The target was a blue (type 1) copper domain-containing protein from Nitrososphaerota.

Target sequence: MKQTIKENTVDIVGIESPFFSPNIINVLPRQTITFDNIDGNQHTITSVKAGTIEPDGKFDSKLLAPGKKFEITLNEKGTYEYFCAVHPPMRGKIIIS

Starting nanobody, numbered sequentially along the chain: QVQLQESGGGLVQAGGSLRLSCAAAGRTSSIALVGWFRQAPGKEREFVGTMFVITGVKYYADSVKGRFIISRDNAKNTVYLQMNSLKPEDTAVYYCAAVDLYGDDNDEWDYWGQGTQVTVSS

The two are predicted to dock like this:
Amino acid sequence: MKQTIKENTVDIVGIESPFFSPNIINVLPRQTITFDNIDGNQHTITSVKAGTIEPDGKFDSKLLAPGKKFEITLNEKGTYEYFCAVHPPMRGKIIIS
Amino acid sequence: QVQLQESGGGLVQAGGSLRLSCAAAGRTSSIALVGWFRQAPGKEREFVGTMFVITGVKYYADSVKGRFIISRDNAKNTVYLQMNSLKPEDTAVYYCAAVDLYGDDNDEWDYWGQGTQVTVSS
């Protein structure tokens, strides 16, 4: 059976590498991006200033329970970094181009 | 470079309160995220709550939301965990932890305390 991969979706995989699948995603402006927590732990998707873990306020899922989804849209082109505020090594990027 | 030490643990009856302290020493100016974790006997360490130092934004595990409050005293370089309405299920060793602004690529938080025991009797 062939499984269909949903476009513009990032799976939150777990506390071991790769953490996110994909860990870098390219999306067109204004298209919905979905984060799907398929891990058994709670996580956050918290946007940060590049190269740091300082929140920049662009998006924050808050705590996202196992099996829950978080959706955003981003209008401005650029690179958006994010991480999990419970598991800081979990980091990813969104490229809007 | 940063040393964390918890205090304030002890024995308390169900329904009671305790306040834990986490004192930070050393090169503390780059600490951007602080957190509390706990580990009960025979269980894995679990997330309790985290707080960003500059913005004060906080996250709490569902099991403690509404009962536990993280706060910080900048003048004393100390983070607190106020634990209210304690239940026997809250019995654990409590750890504070911290992450530098830039973090690192290790699979863990940067700094950990040695833990303080909290025991809640029914």

All structures and outcomes described here were predicted by computation, and none was measured in an experiment.

## Candidate 1: V57T

The substitution V57T, in CDR2 of the nanobody, was predicted to improve binding. The original valine only grazed target D60, whereas threonine made light contact with both D60 and K62. The two side chains have nearly the same shape, but threonine carries a hydroxyl in place of one methyl group. That polarity may have been a better match for the charged target surface nearby, although no new hydrogen bond appeared. This candidate became the template, the best design so far and the basis for the next substitution.

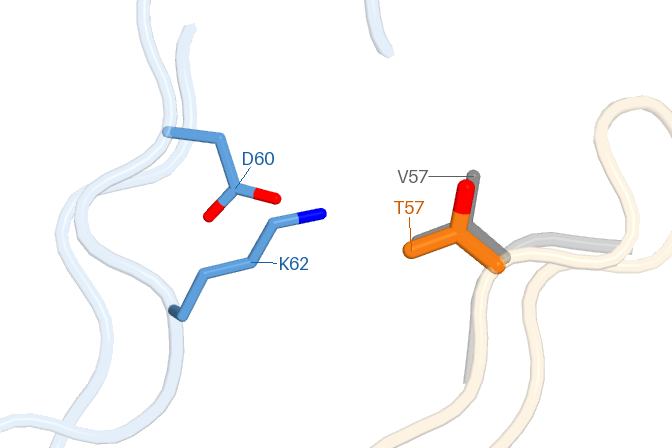
V57T beside target D60 and K62, with the old side chain in gray, the new one in orange and target residues in blue. Throughout, dashed lines are the polar contacts of just the one model drawn; some don't hold up in repeat predictions, and the text doesn't count them.

## Candidate 2: L101F

With L101F, in CDR3, predicted affinity decreased sharply. In the template, the leucine lay against target T52 and E54 while its backbone formed a hydrogen bond with the backbone of target I53. The phenylalanine candidate could not be placed on the target with confidence. A backbone hydrogen bond requires close, well-aligned chains, and a rigid ring may have fitted that arrangement less easily than leucine did. L101 was retained.

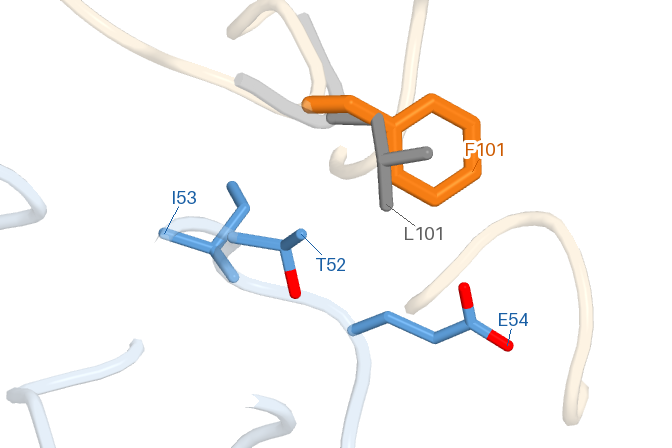
L101F with target T52, I53 and E54.

## Candidate 3: L33F

The CDR1 substitution L33F was expected to hurt binding badly. L33 rested on a hydrophobic patch made of target I53, F83 and A85, and no reliable complex was obtained once phenylalanine took its place. Both residues are nonpolar, so size and shape were the likelier explanation. A patch already well covered by leucine may have had no room for a ring. The template was unchanged.

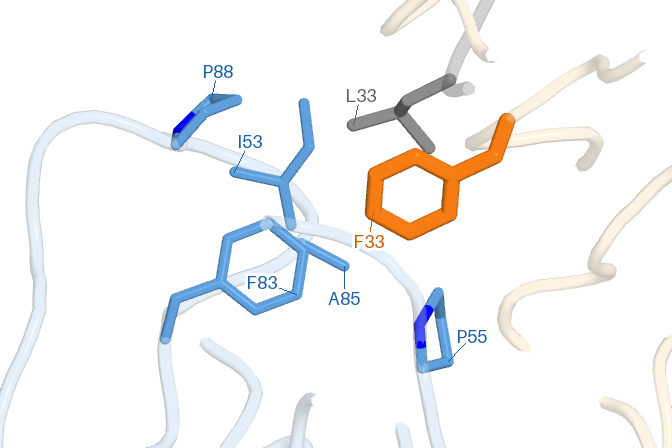
L33F among target I53, P55, F83, A85 and P88.

## Candidate 4: F52Y

F52Y, in CDR2, was predicted to be very harmful. Binder F52 packed against target T46, P55, F83 and A85, sharing part of the surface used by binder L33. With tyrosine, the binding arrangement became uncertain. Tyrosine adds only a hydroxyl to the ring, but that group needs space and gives up favorable interactions with water when buried. This largely nonpolar site probably could not accept it without disturbing the fit, and phenylalanine stayed.

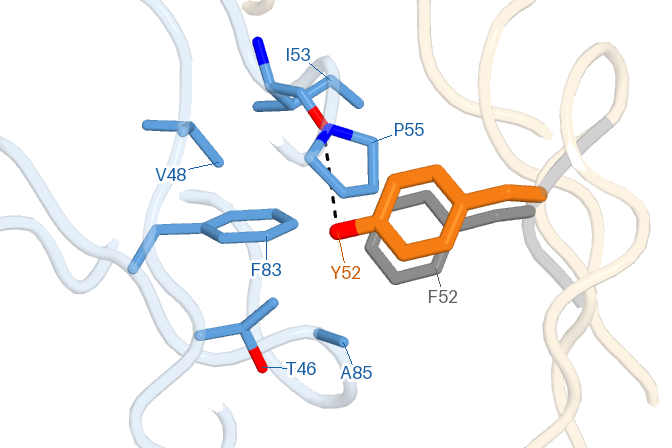
F52Y surrounded by target T46, V48, I53, P55, F83 and A85.

## Candidate 5: T50Y

A large decrease in predicted affinity followed T50Y, also in CDR2. Binder T50 formed a hydrogen bond to the backbone of target A85, while the tyrosine candidate had no dependable placement. Although both side chains carry a hydroxyl, threonine holds it near the main chain and tyrosine holds it at the far end of a ring. Tyrosine was therefore unlikely to reproduce the same bond, and its bulk may have held the proteins apart. The substitution was discarded.

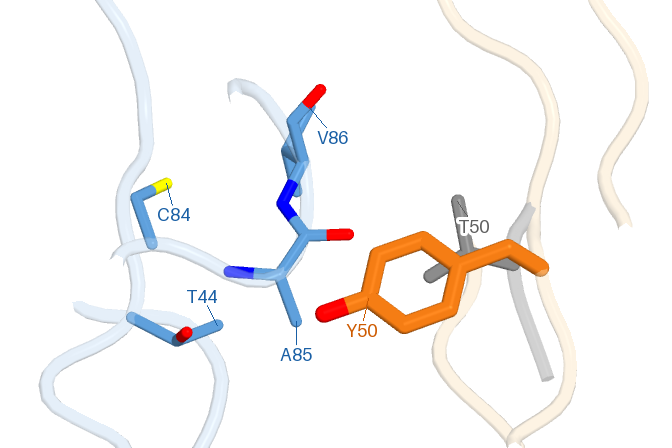
T50Y, laid onto the template's pose, near target T44, C84, A85 and V86.

## Candidate 6: Y102S

Y102S, in CDR3, was predicted to impair binding severely. The tyrosine had packed against target T52, but the much shorter serine made no consistent contact. Other parts of the interface changed as well. Binder L101 gained packing on target I53 but lost it on T52, binder L33 lost its contact with target A85, and binder F52 lost its contact with target T46. These changes suggested that Y102 helped to position the whole nanobody, despite its modest direct contact. The template kept its tyrosine.

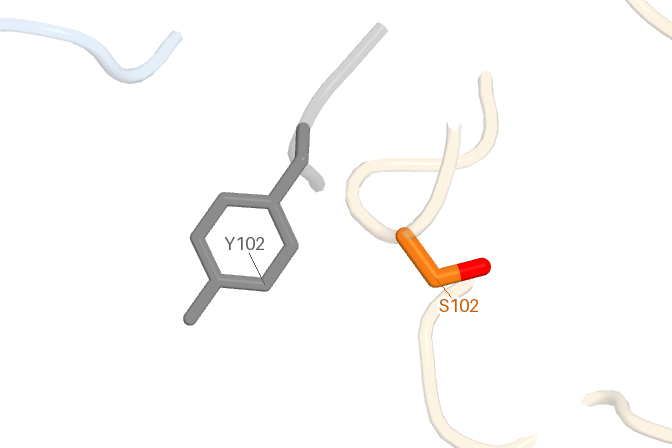
Y102S, with the template laid onto the new pose and no target residue close enough to be drawn.

## Candidate 7: V99I

Predicted affinity fell steeply with the CDR3 substitution V99I. The valine packed against target I53 and P88, whereas the isoleucine candidate gave no trustworthy model of the complex. Isoleucine preserves the branching and hydrophobicity of valine and is just one carbon larger. The result thus suggested a tightly fitted space, in which even a conservative enlargement was costly. V99 remained in place.

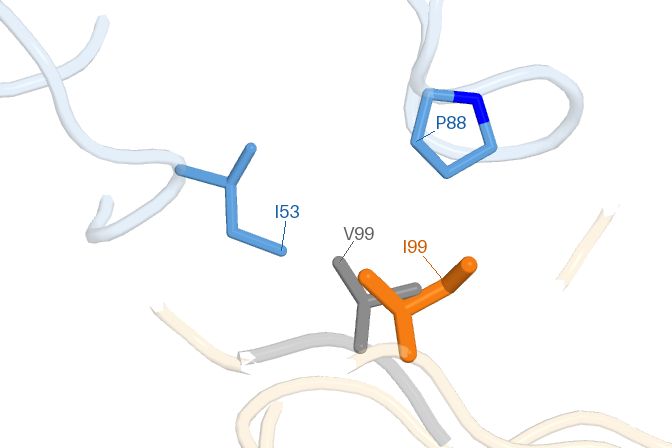
V99I with target I53 and P88.

## Candidate 8: Y59Q

The CDR2 substitution Y59Q was expected to hurt binding greatly. Y59 spread across target T44, D60, K62, L63 and A85 and formed a hydrogen bond to D60. Glutamine still packed on T44, K62 and L63, but it lost the contacts with D60 and A85, including the hydrogen bond. An ability to form hydrogen bonds was apparently not enough. Tyrosine combines a broad, flat surface with a firmly positioned hydroxyl, and a flexible amide probably could not replace that combination. The candidate was set aside.

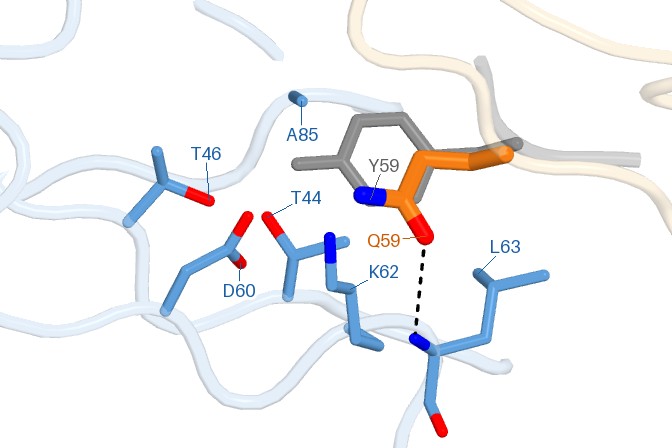
Y59Q beside target T44, T46, D60, K62, L63 and A85.

## Candidate 9: Y59G

At the same position, Y59G was predicted to be highly harmful. Glycine removed the side chain that had provided both the broad packing and the hydrogen bond to target D60, and the nanobody no longer settled into a well-defined position. Glycine may also have made the local backbone more flexible. Together with the glutamine result, this pointed to Y59 as an anchor of the interface, and it was kept.

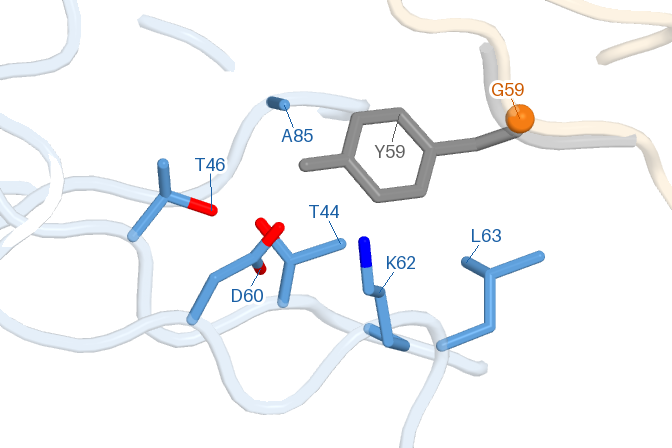
Y59G, laid onto the template's pose, near target T44, T46, D60, K62, L63 and A85.

## Candidate 10: A32F, T50V and E108Q

The combination of A32F in CDR1, T50V in CDR2 and E108Q in CDR3 greatly decreased predicted affinity. In the template, A32 packed on target I53, T50 bonded to the backbone of target A85, and E108 brushed target P89. The candidate's placement was too uncertain for new contacts to be assigned.

Each substitution offered a possible explanation. Phenylalanine added considerable bulk where alanine already reached the target, valine lacked the hydroxyl of threonine, and glutamine removed a negative charge. Because they were introduced together, the loss could not be attributed to any one of them. None was carried forward.

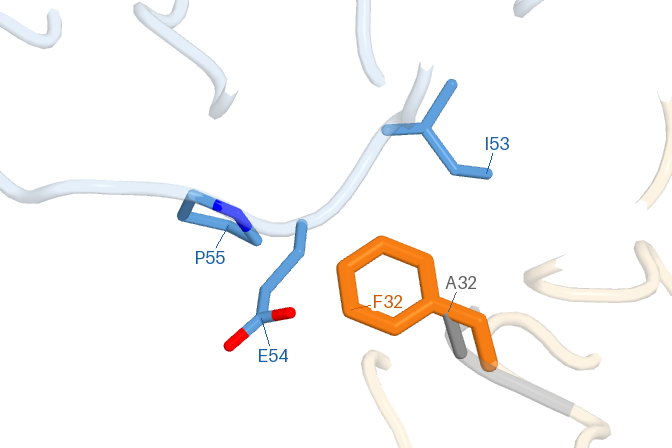
A32F with target I53, E54 and P55.

## Candidate 11: F52I

F52I, in CDR2, was predicted to impair binding by a wide margin. The phenylalanine had covered target T46, P55, F83 and A85, and the isoleucine candidate yielded no convincing complex. Isoleucine is hydrophobic, but it is shorter and branches close to the backbone, so it probably could not span the same surface. Considered alongside F52Y, the result suggested that the site favored both the flat shape and the nonpolar tip of phenylalanine. The template stood.

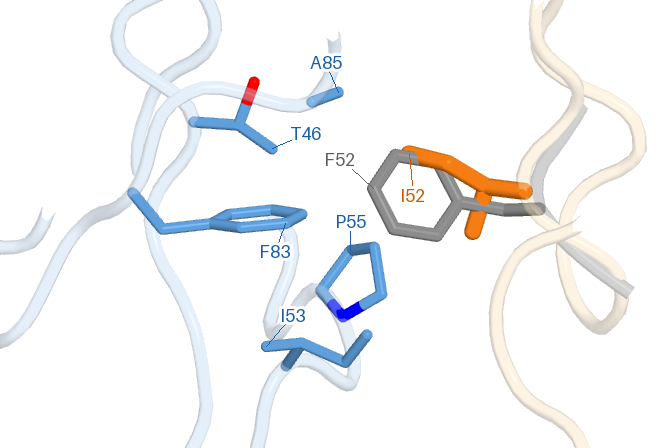
F52I among target T46, I53, P55, F83 and A85.

## Candidate 12: D105S

The CDR3 substitution D105S was expected to help binding. The aspartate had no persistent contact with the target, and serine made only a glancing one with P89. So small a change in contacts did not explain the gain well. Position 105 lay in a strongly acidic stretch of the loop, and a small, neutral residue may have eased repulsion within it. This candidate became the new template, carrying both V57T and D105S.

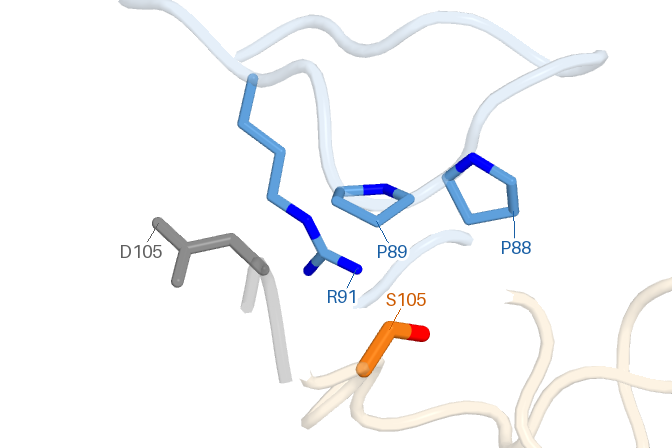
D105S near target P88, P89 and R91, with the previous template laid onto the new pose.

## Candidate 13: L101Y

Predicted affinity decreased with L101Y in CDR3, though less drastically than it had with L101F. Tyrosine preserved the leucine's packing on target T52 and E54 and the backbone hydrogen bond with target I53. It also added a hydrogen bond to E54, so the contacts alone did not account for the decline.

One reading of both results was that an aromatic ring fitted this position less well than leucine, with the tyrosine hydroxyl recovering part of the cost. An additional hydrogen bond did not guarantee a better design, and L101 was kept.

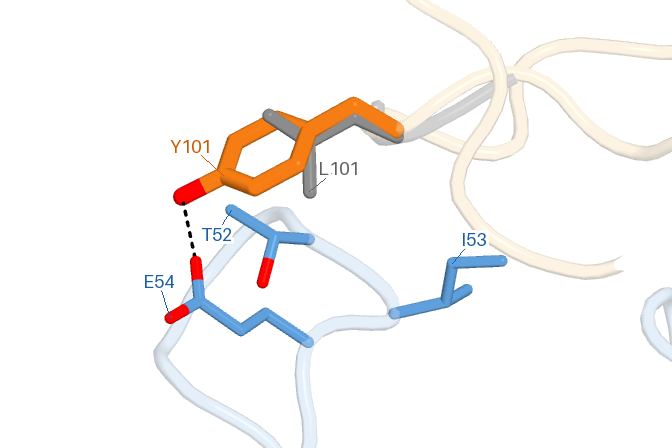
L101Y with target T52, I53 and E54.

## Candidate 14: E108R

E108R, in CDR3, was predicted to be strongly harmful. The glutamate had made only slight contact with target P89, whereas arginine packed against it. Closer contact thus accompanied a much poorer outcome and did not explain it. The substitution both reversed the charge and lengthened the side chain, either of which could have disturbed the loop next to binder W109, a residue that packed on target P88 and bonded to the backbone of target V86. The template was left as it was.

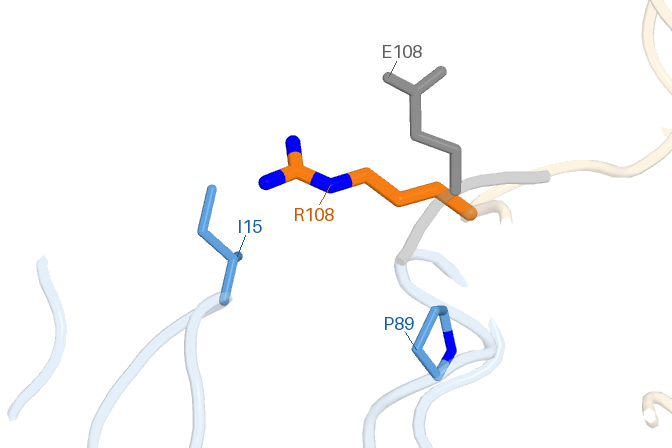
E108R near target I15 and P89.

## Candidate 15: V99L, Y102H and S105F

Together, the CDR3 substitutions V99L, Y102H and S105F were expected to hurt binding considerably. Leucine at 99 still packed on target I53 and P88, and histidine at 102 still packed on target T52. Phenylalanine at 105 exchanged the serine's light touch on target P89 for packing on R91. Elsewhere, binder L33 lost its contact with target I53.

The reshaped loop may have displaced I53 from its seat against CDR1. Such an effect would agree with the earlier sensitivity of positions 99 and 102, but the individual contributions could not be separated. All three substitutions were dropped.

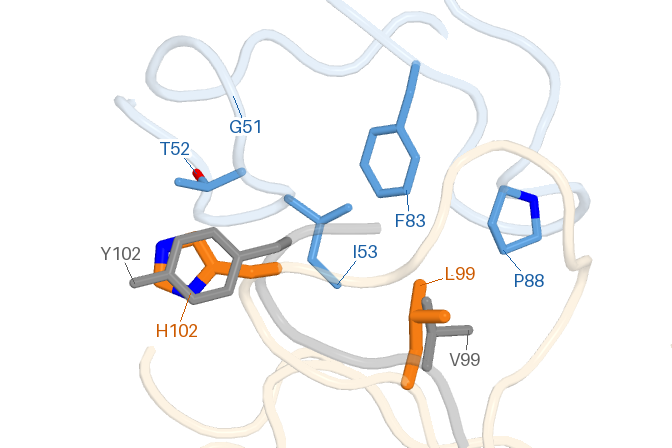
V99L and Y102H with target G51, T52, I53, F83 and P88.

## Candidate 16: E108D

With E108D, in CDR3, predicted affinity increased. Aspartate skimmed target P89 much as glutamate had, so the contacts offered no clear reason. The substitution preserved the negative charge and shortened the side chain by one carbon. Read against the large loss with arginine, it suggested that a compact acidic residue suited this position, perhaps through its effect on the shape of the loop. E108D joined V57T and D105S in the template.

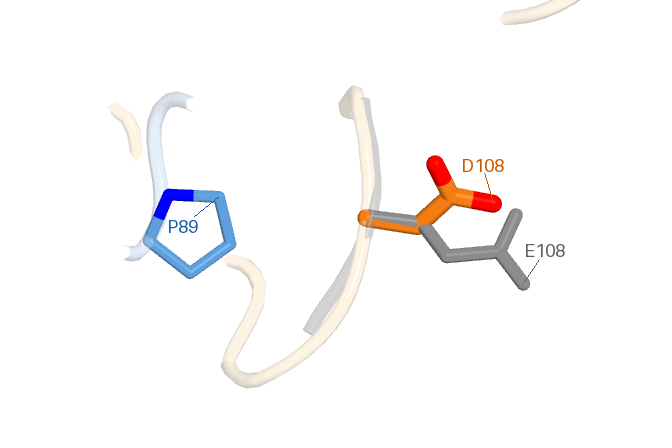
E108D beside target P89.

## Candidate 17: I54K, K58A and D107S

I54K and K58A in CDR2, combined with D107S in CDR3, were predicted to improve binding. Binder I54 had made only marginal contact with target E54. The lysine that replaced it formed a salt bridge with that glutamate, although it also came near the like charge of target K49. Neither lysine nor alanine at binder position 58 engaged the target consistently, and position 107 touched target P89 lightly both before and after.

The salt bridge was the most visible change and a plausible source of the gain. However, K58A and D107S each removed a charge, and no candidate isolated any of the three effects. The whole set was carried into the template.

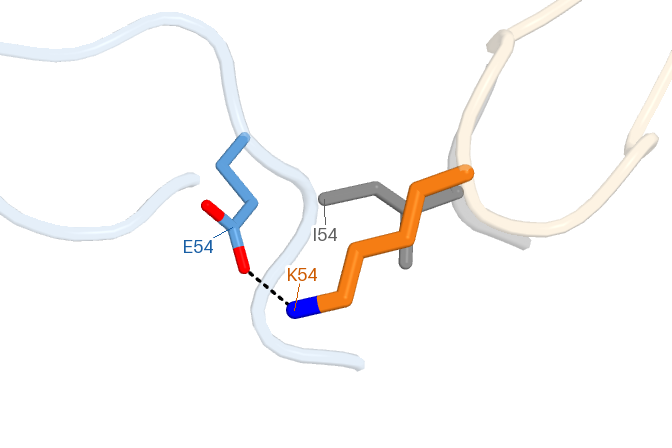
I54K in the binder beside target E54.

## Candidate 18: F52Y

Introduced into the updated template, the CDR2 substitution F52Y again caused a large decrease in predicted affinity. This time a complex could be modelled. Tyrosine formed a hydrogen bond to the backbone of target I53 and kept the packing on P55 and F83, but lost the phenylalanine's contacts with T46 and A85. Binder T50 also lost its hydrogen bond to target A85, and binder K54 was no longer close to target K49.

The hydroxyl appeared to have found a partner at the expense of the surrounding fit. Neither the new bond nor the separation of like charges compensated, and F52 was retained.

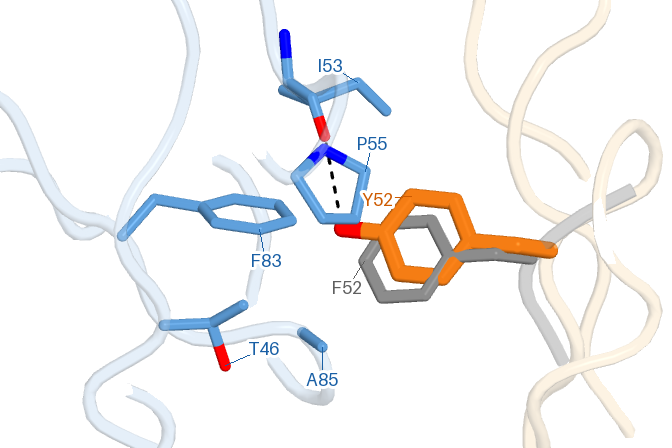
F52Y with target T46, I53, P55, F83 and A85.

## The final design and the target's preferences

The best design was candidate 17, which differed from the starting nanobody by I54K, V57T, K58A, D105S, D107S and E108D. Its interface was modelled with confidence, and it was predicted to bind far better than the starting design.

Final sequence: QVQLQESGGGLVQAGGSLRLSCAAAGRTSSIALVGWFRQAPGKEREFVGTMFVKTGTAYYADSVKGRFIISRDNAKNTVYLQMNSLKPEDTAVYYCAAVDLYGDSNSDWDYWGQGTQVTVSS

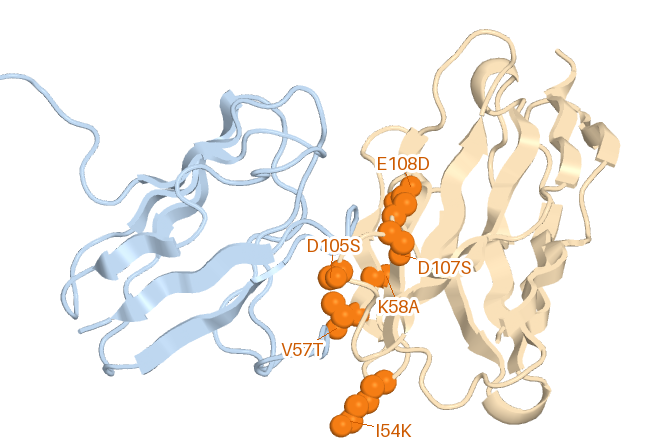
The final complex, with the target in pale blue, the binder in pale orange and the side chains that differ from the start as orange spheres.

The predictions favored a closely fitted nonpolar center over target I53, P55, F83, A85 and P88. On the binder, this meant leucine at 33, an unmodified phenyl ring at 52 and a compact valine at 99. Tyrosine at 59 supplied broad packing and a hydrogen bond to target D60, while a short threonine at 50 reached the backbone of target A85. Leucine at 101 and tyrosine at 102 held the target loop from T52 to E54. Binder A32, F47 and W109 also packed against the target in the final complex, although A32 was changed only in combination and the other two were never varied.

The predicted gains all came from residues that had touched the target lightly or not at all. Small polar side chains were favored at binder positions 57 and 105, and a short acidic one at 108. Lysine at 54, facing target E54, was favored as part of a set with A58 and S107.

The predictions argued against enlarging binder residues 33, 50 and 99, placing an aromatic ring at 101 or arginine at 108, and trading the rings at 52, 59 and 102 for smaller, nonaromatic side chains. They also disfavored adding a hydroxyl at 52, even when it formed a hydrogen bond. For this target, they favored preserving the fit of the center and adjusting size, polarity and charge around its edge.